# A nanobody against an archaeal CoA-binding domain

The nanobody covers one face of a helix and the loops beside it on a CoA-binding domain-containing protein from Archaea. This surface mixes leucine and valine side chains with small hydroxyl groups, and has charged residues around its rim.

Target sequence: MQKTIAVIGASADRQKFGNKAVRAYKEKGWKVFPVNLKEKEIEGLKCYASILDLPGKPDRVSVYLPPTVTLSLIPELRKAKVKEVILNPGAESDELIAALKKKGIKPIMICSIRAIGVDPDAM

Starting nanobody: EVQLVESGGGLVQPGRSLTLSCAASGFTFIPYQMGWYRQAPGKQRELVAAILRSSTYYADSVKGRFTISRDNAKNSIYLQMNSLRPEDTALYYCAAVEYGGNEQYWGQGTQVTVSS

Predicted structure:
């Protein structure tokens, strides 16, 4: 079965980790759902404005947003029934971690690219 | 040129209300998270309230007393502050944080002082 990932804060800029994540997961055979308010397409994939717009529940949710932005998105994550999120380096804060836990969402502080055996610098 | 201009600060007695306004210009307003931060003397700046599209966030210390709102036609946000307490005394900043980007803009701040 093909695993699915939502990349919240995906980017059209190939130098940003939110873009590298899209490319890395696509290369490793995952179905990738890029999520970004401003983009219609990223790396040839349909880009969704919200986690709520996805055609199915993703197996993995990875975040590349400023922590204060992610705080505003917690209601959407709850409505989408997301149980855990990866907070990539720079996307975490003590306040965000606490707010996620309070709402029953497990924060995982790792690099989602390295989690599938890919070196972000090679992307 | 990006500008965030706060207004509405002042000296008020405890229990009273105050409305802060922030007018934004020089960037595409809708995709930014808009927010109010505050900084009391000797303390770190803290996020008070934020709004992205229609989704809102409030710090626990202000829930039920403060309301953030957004008027996209006027490129403005507002903070209605009810039941003010002395501990709400701070310099209040309007801020814009780009969704998914590195850009963050700040106003110069408006002082709110809650004192008898």
């Amino acid at each position: 079965m093909q695993k699915t990932i939502a990349v919240i804060g995906a980017s059209a800029d190939r130098q940003k980790f939110g873009n590298k994540a899209v490319r890395a997961y696509k290369e490793k055979g995952w179905k990738v759902f890029p999520v970004n308010l401003k983009e219609k397409e990223i790396e040839g994939l349909k880009c969704y404005a919200s986690i709520l717009d996805l055609p199915g529940k993703p197996d993995r949710v990875s975040v590349y947003l400023p922590p204060t932005v992610t705080l505003s998105l917690i209601p959407e994550l709850r409505k989408a029934k997301v149980k855990e999120v990866i907070l990539n380096p720079g996307a975490e804060s003590d306040e965000l971690i606490a707010a996620l836990k309070k709402k029953g969402i497990k924060p995982i502080m790792i690099c989602s690219i390295r989690a599938i055996g890919v070196d972000p610098d090679a992307m | 040129e990006v500008q965030l201009v706060e207004s509405g600060g002042g000296l008020v007695q405890p229990g009273r209300s105050l409305t802060l306004s922030c007018a934004a210009s020089g960037f595409t307003f809708i995709p930014y998270q808009m927010g109010w931060y505050r900084q009391a003397p000797g303390k770190q700046r803290e996020l008070v309230a934020a709004i992205l599209r229609s989704s809102t966030y409030y710090a626990d210390s202000v829930k039920g007393r403060f309301t953030i709102s957004r008027d996209n036609a006027k490129n403005s946000i507002y903070l209605q502050m009810n039941s003010l307490r002395p501990e709400d005394t701070a310099l209040y900043y309007c801020a814009a944080v780009e969704y998914g980007g590195n850009e963050q803009y700040w106003g110069q701040g408006t002082q709110v002082t809650v004192s008898s």

Numbering runs sequentially along each chain and follows no antibody scheme. Every structure and change in binding here is computed, and none has been checked by experiment.

## CDR2 and CDR3 along the helix

Round 1 changes the binder's Arg53 to Ser, Ser55 to Asp and Val97 to Thr. Arg53 rests on target Leu37, while the other two only graze the surface. The resulting binder is predicted to grip less firmly than the start, which stays in place. No reliable pose emerges, and the mutations cannot be judged separately.

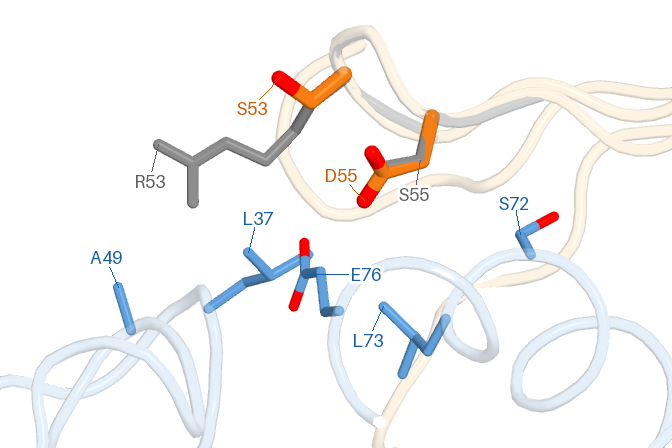
Arg53 to Ser and Ser55 to Asp, laid onto the earlier pose near target Leu37, Ser72 and Glu76, with old side chains gray, new ones orange and target residues blue. Each close-up shows one of several predicted models, with close polar atoms joined by dashes; only those that persist from model to model count as bonds in the text.

Round 2 changes Thr56 to Ala, Tyr99 to Phe and Asn102 to Trp. Thr56 has no steady partner, Tyr99 lies against target Asn36, Leu37, Leu65 and Val69, and Asn102 brushes Lys16. Predicted binding rises, and all three are kept. Phe99 adds target Leu73, Trp102 spreads over Tyr64, Leu65, Pro66, Gly90 and Ala91, and Ala56 stays clear. Binder Ser55 gains a hydrogen bond to the target's Ser72 backbone, while binder Gln33 loses one to Thr68. Extra nonpolar burial probably helps, though no single mutation can take the credit.

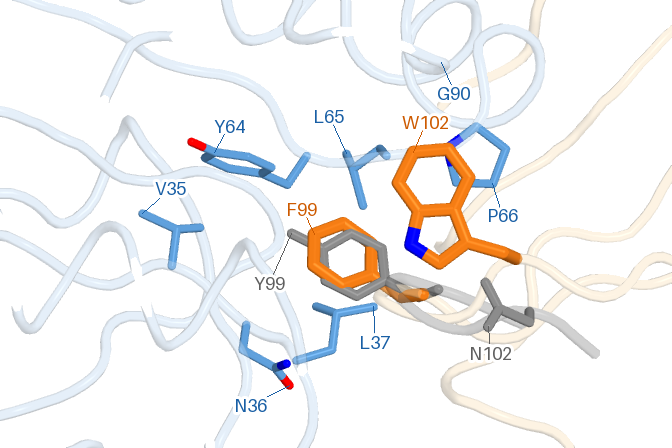
Tyr99 to Phe and Asn102 to Trp, with target Leu37, Tyr64, Leu65 and Pro66.

Round 3 changes Val97, which touches target Val69, to Tyr. This is a large predicted setback, and the complex cannot be placed with confidence. The ring may be too bulky so near the helix.

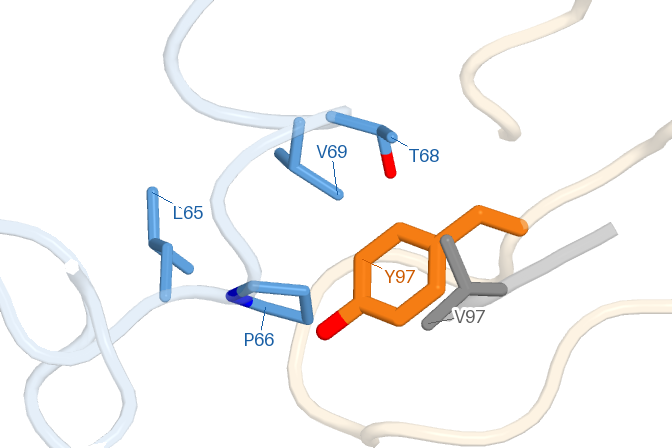
Val97 to Tyr, with target Pro66, Thr68 and Val69.

## Polar side chains across the CDRs

Round 4 changes Gln33 to Glu, Ser54 to Glu and Glu98 to Arg. Gln33, in CDR1, hydrogen-bonds to target Ser72 and the Thr68 backbone and touches Val69. Ser54 has no lasting contact, and Glu98 forms a salt bridge with target Lys38. The modelled grip is far weaker than that of the best design so far, with no dependable pose. Facing a lysine with arginine and removing glutamine's hydrogen-bond donor are both plausible costs.

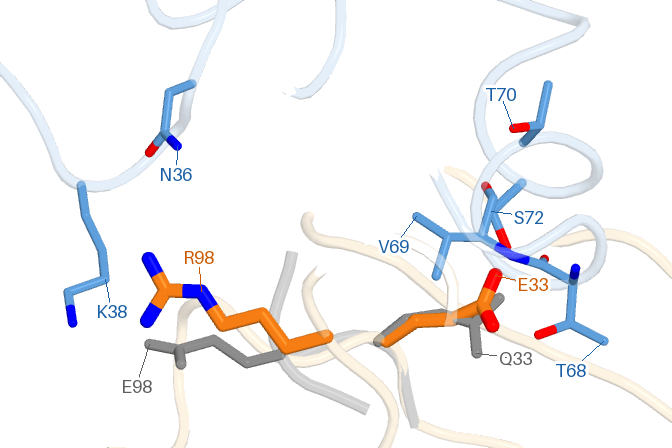
Gln33 to Glu and Glu98 to Arg, laid onto the earlier pose near target Lys38, Thr68 and Ser72.

## CDR2 on the helix face

Round 5 changes Tyr57 to Ile. The tyrosine lies on target Leu71 and Glu95, hydrogen-bonding to the latter. Computed binding rises, and Ile57 is carried forward. It keeps only Leu71, while binder Gln33 and Leu52 settle against target Thr68 and Ser72, respectively. Target Lys102 loses its salt bridge to framework Asp60, but also escapes the like charge of framework Lys63. The smaller side chain may let the binder sit better on the helix.

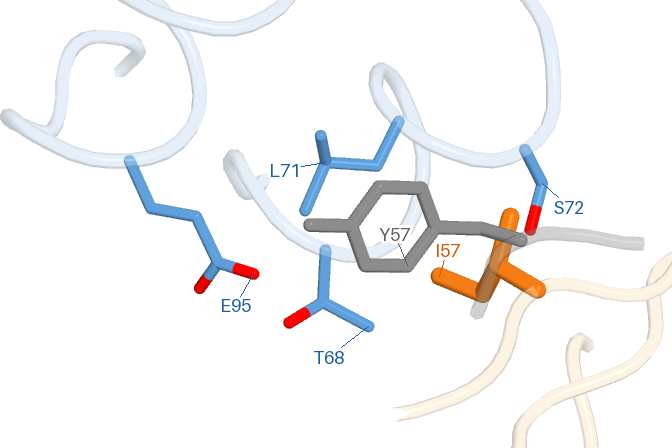
Tyr57 to Ile, with target Leu71 and Glu95.

Round 6 changes Leu52, nestled against target Leu37, Ser72 and Leu73, to Thr. The mutation is a major setback for predicted binding. No trustworthy pose results, but a short, polar side chain would presumably cover these leucines poorly.

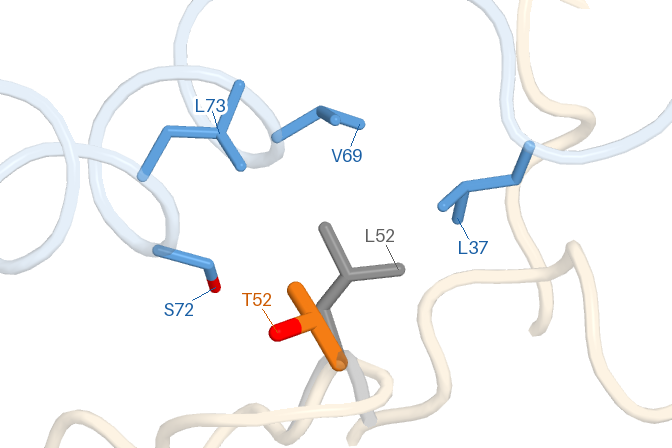
Leu52 to Thr, laid onto the earlier pose near target Leu37, Ser72 and Leu73.

Round 7 changes the same Leu52 to Val. This binder is expected to grip far less firmly than the best design so far, and also lacks a convincing pose. Valine is nonpolar, so the fault it shares with threonine is more likely short reach or branching at the beta carbon.

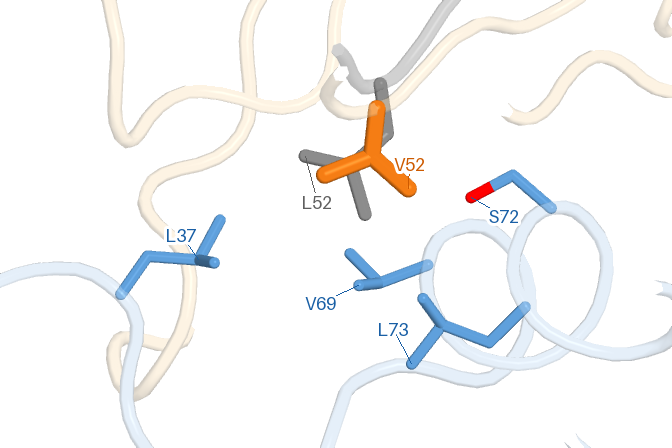
Leu52 to Val, with target Leu37, Ser72 and Leu73.

Round 8 changes Ile57, which touches only target Leu71, to Arg. Predicted binding rises, and the arginine stays. It lies along target Leu71 and Ser72 and hydrogen-bonds to Ser72 and to both the side chain and backbone of Thr68, although binder Gln33 stops packing against Thr68. Arginine's long stem seems to preserve the nonpolar contact while its tip reaches the helix's oxygens.

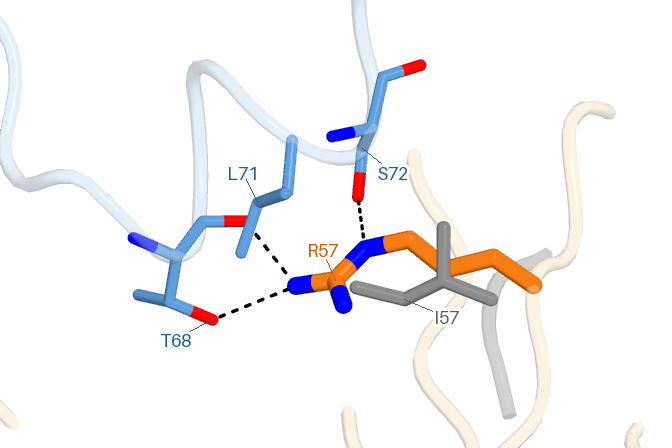
Ile57 to Arg, with target Thr68, Leu71 and Ser72.

## Around the target's Leu37 loop

Round 9 changes Pro31 in CDR1, which just skims target Leu37 and Lys38, to Leu. This is a predicted improvement and joins the best design so far. Leu31 rests against both residues, probably burying surface that proline cannot reach.

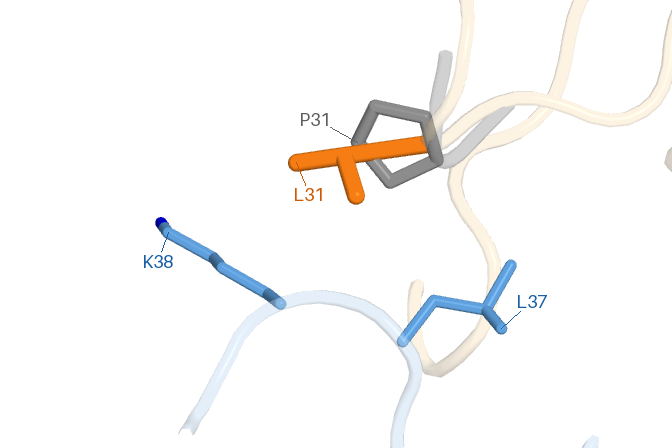
Pro31 to Leu, with target Leu37 and Lys38.

Round 10 changes Ile30 to Thr, Arg57 to Tyr and Phe99 to Tyr. Ile30 grazes target Leu37, Arg57 bonds to Thr68 and Ser72, and Phe99 sits between the Leu37 loop and the helix. The modelled grip weakens. Thr30 finds no steady partner, Tyr57 trades the helix hydrogen bonds for target Glu95, and Tyr99 loses Val69 and Leu73. Those losses may outweigh the returning salt bridge from binder Asp60.

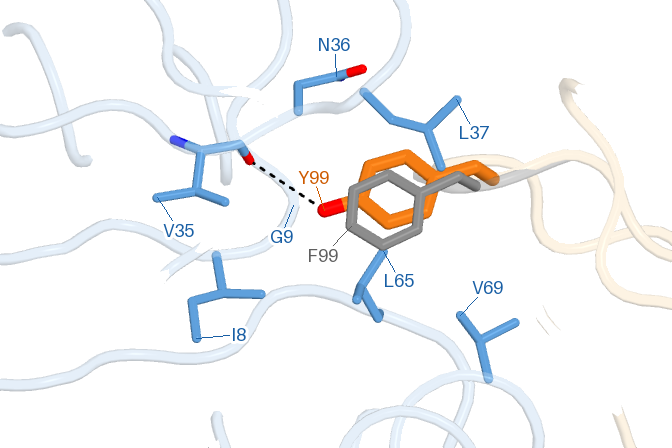
Phe99 to Tyr, with target Asn36, Leu37, Leu65 and Val69.

Round 11 changes Arg53 to His. By now the arginine touches target Leu37, hydrogen-bonds to the Ala49 backbone and forms a salt bridge with Glu76. Computed binding drops. His53 retains only Leu37, apparently lacking the length and charge for the polar partners.

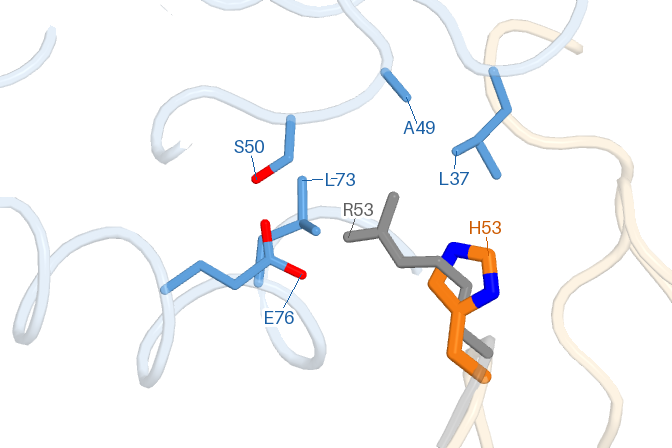
Arg53 to His, with target Leu37, Ala49 and Glu76.

## Around the target's Ser72

Round 12 changes Leu52, now against target Ser72 and Leu73, to His. It is a setback for predicted binding. His52 keeps those contacts, but neighbouring Arg53 loses target Ala49 and Glu76, suggesting that position 52 also helps orient CDR2.

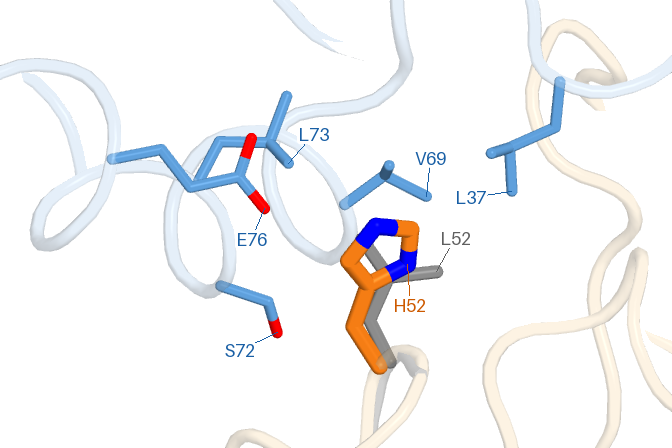
Leu52 to His, with target Ser72, Leu73 and Glu76.

Round 13 changes Gln33 to Pro, Arg57 to Tyr and Phe99 to Tyr. Gln33 and Arg57 both bond to target Thr68 and Ser72, while Phe99 reaches Val69 and Leu73. The predicted grip is far weaker than that of the best design so far. The tyrosines behave as in round 10, and Pro33 keeps only target Val69. The steeper fall hints that glutamine's hydrogen bonds matter, though this mutation is never tried alone.

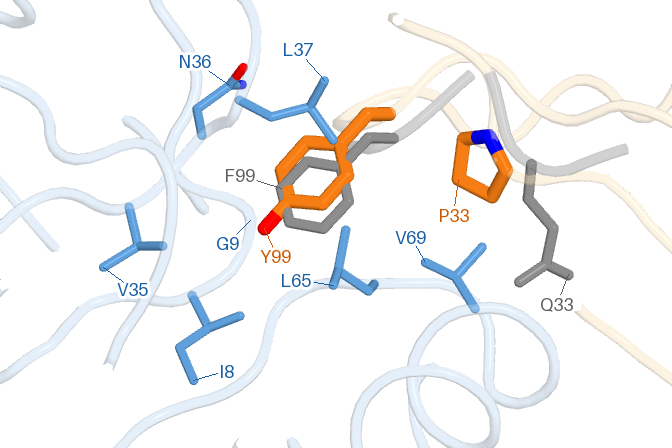
Gln33 to Pro and Phe99 to Tyr, with target Leu37, Leu65 and Val69.

Round 14 changes Leu52 to Ile, Arg53 to Ser and Arg57 to His. Leu52 touches target Ser72 and Leu73, Arg53 holds Ala49 and Glu76, and Arg57 bonds to Thr68 and Ser72. Modelled binding drops sharply. Ile52 keeps leucine's contacts and adds target Leu37, but Ser53 merely grazes Leu37 and His57 retains only Leu71. Losing the arginines' polar contacts is the likeliest cause.

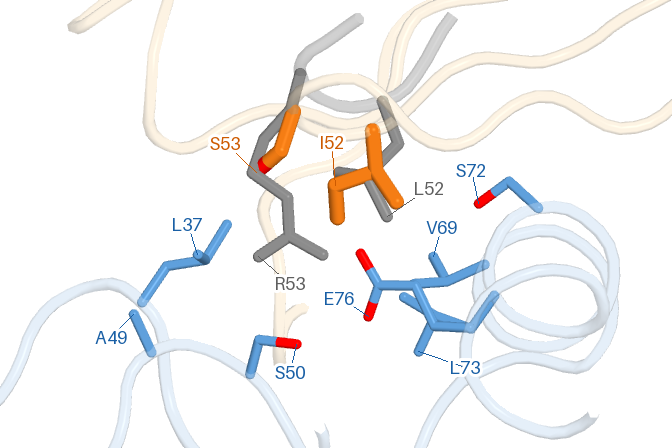
Leu52 to Ile and Arg53 to Ser, with target Leu37, Ala49, Leu73 and Glu76.

Round 15 changes Ser55, in faint contact with target Ser72 and Pro75, to Gly. This is a severe predicted setback, leaving no reliable pose. Such slight contacts do not explain it, though glycine might make CDR2 too flexible.

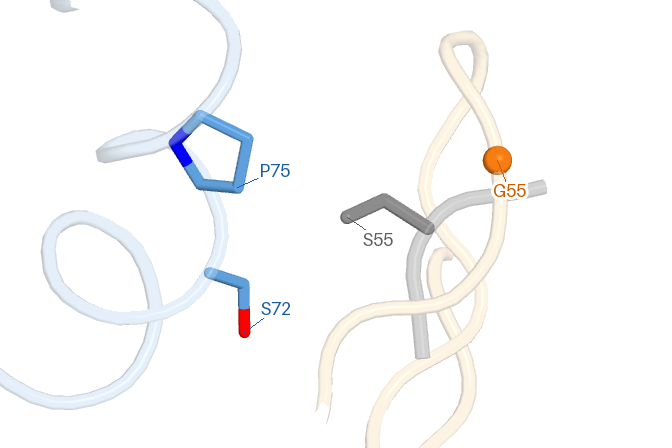
Ser55 to Gly, with target Ser72 and Pro75.

Round 16 changes Arg57, hydrogen-bonded to target Thr68 and Ser72, to Leu. The binder is expected to grip far less firmly than the best design so far. Leu57 still lies on target Leu71 and Ser72 but makes no hydrogen bonds, implying that arginine's polar tip supplies much of its value.

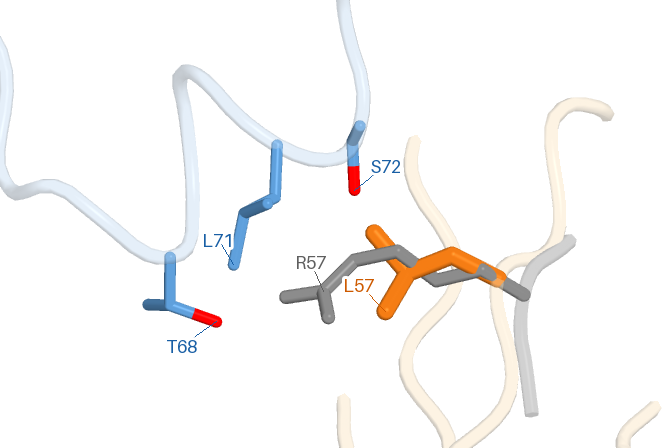
Arg57 to Leu, with target Thr68, Leu71 and Ser72.

## CDR1 at the rim

Round 17 changes Leu31, resting on target Leu37 and Lys38, to Trp. Predicted binding stays about level, and leucine is retained. Trp31 touches only Lys38, and binder Arg53 loses its bond to target Ala49. The broad ring may compensate by covering the lysine's stem.

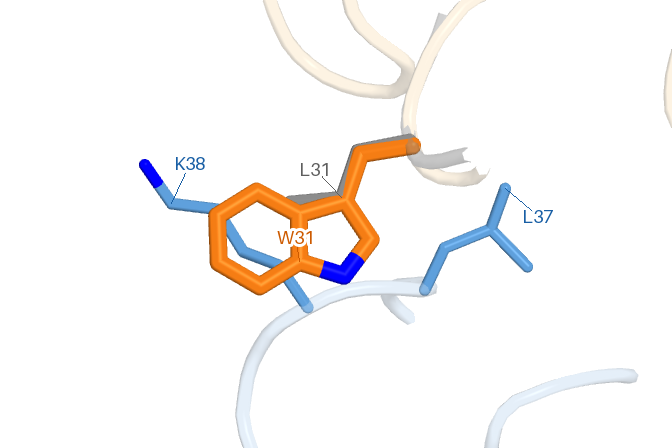
Leu31 to Trp, with target Leu37 and Lys38.

## The whole interface

The best design overall comes from round 9 and is predicted to bind far better than the start. It carries Pro31 to Leu, Thr56 to Ala, Tyr57 to Arg, Tyr99 to Phe and Asn102 to Trp, and its interface is modelled with confidence.

Final nanobody: EVQLVESGGGLVQPGRSLTLSCAASGFTFILYQMGWYRQAPGKQRELVAAILRSSARYADSVKGRFTISRDNAKNSIYLQMNSLRPEDTALYYCAAVEFGGWEQYWGQGTQVTVSS

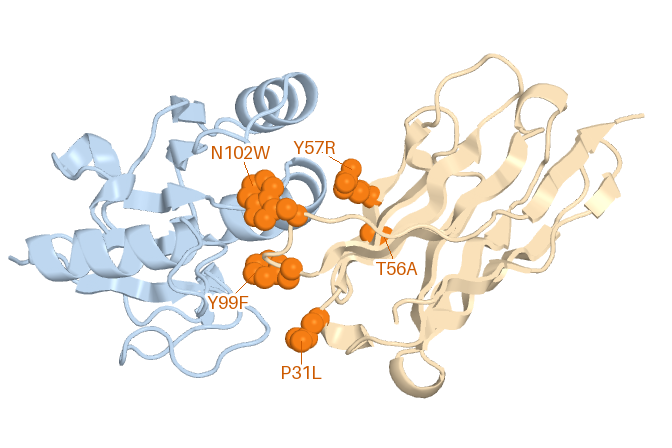
The final complex, with the target pale blue, the binder pale orange and side chains that differ from the start as orange spheres.

The predictions favor a binder that covers the target's nonpolar surface while hydrogen-bonding to its helix. In CDR3, that means a compact Val97 on target Val69, with the jointly introduced aromatics Phe99 among the target's leucines and Trp102 over its Tyr64 and Gly90 loops. Leu52 suits target Ser72 and Leu73, and a sizeable hydrophobic residue at binder position 31, either Leu or Trp, suits the Lys38 rim. For polar contacts, the models prefer Gln33 and Arg57 as donors to target Thr68 and Ser72, and a long, positive Arg53 reaching target Ala49 and Glu76.

They disfavor short branched residues or histidine at binder position 52, histidine at 53, glycine at 55, a purely nonpolar replacement for Arg57 and tyrosine at 97. Charge changes at 33, 54 and 98 also look risky, though they are tried only together.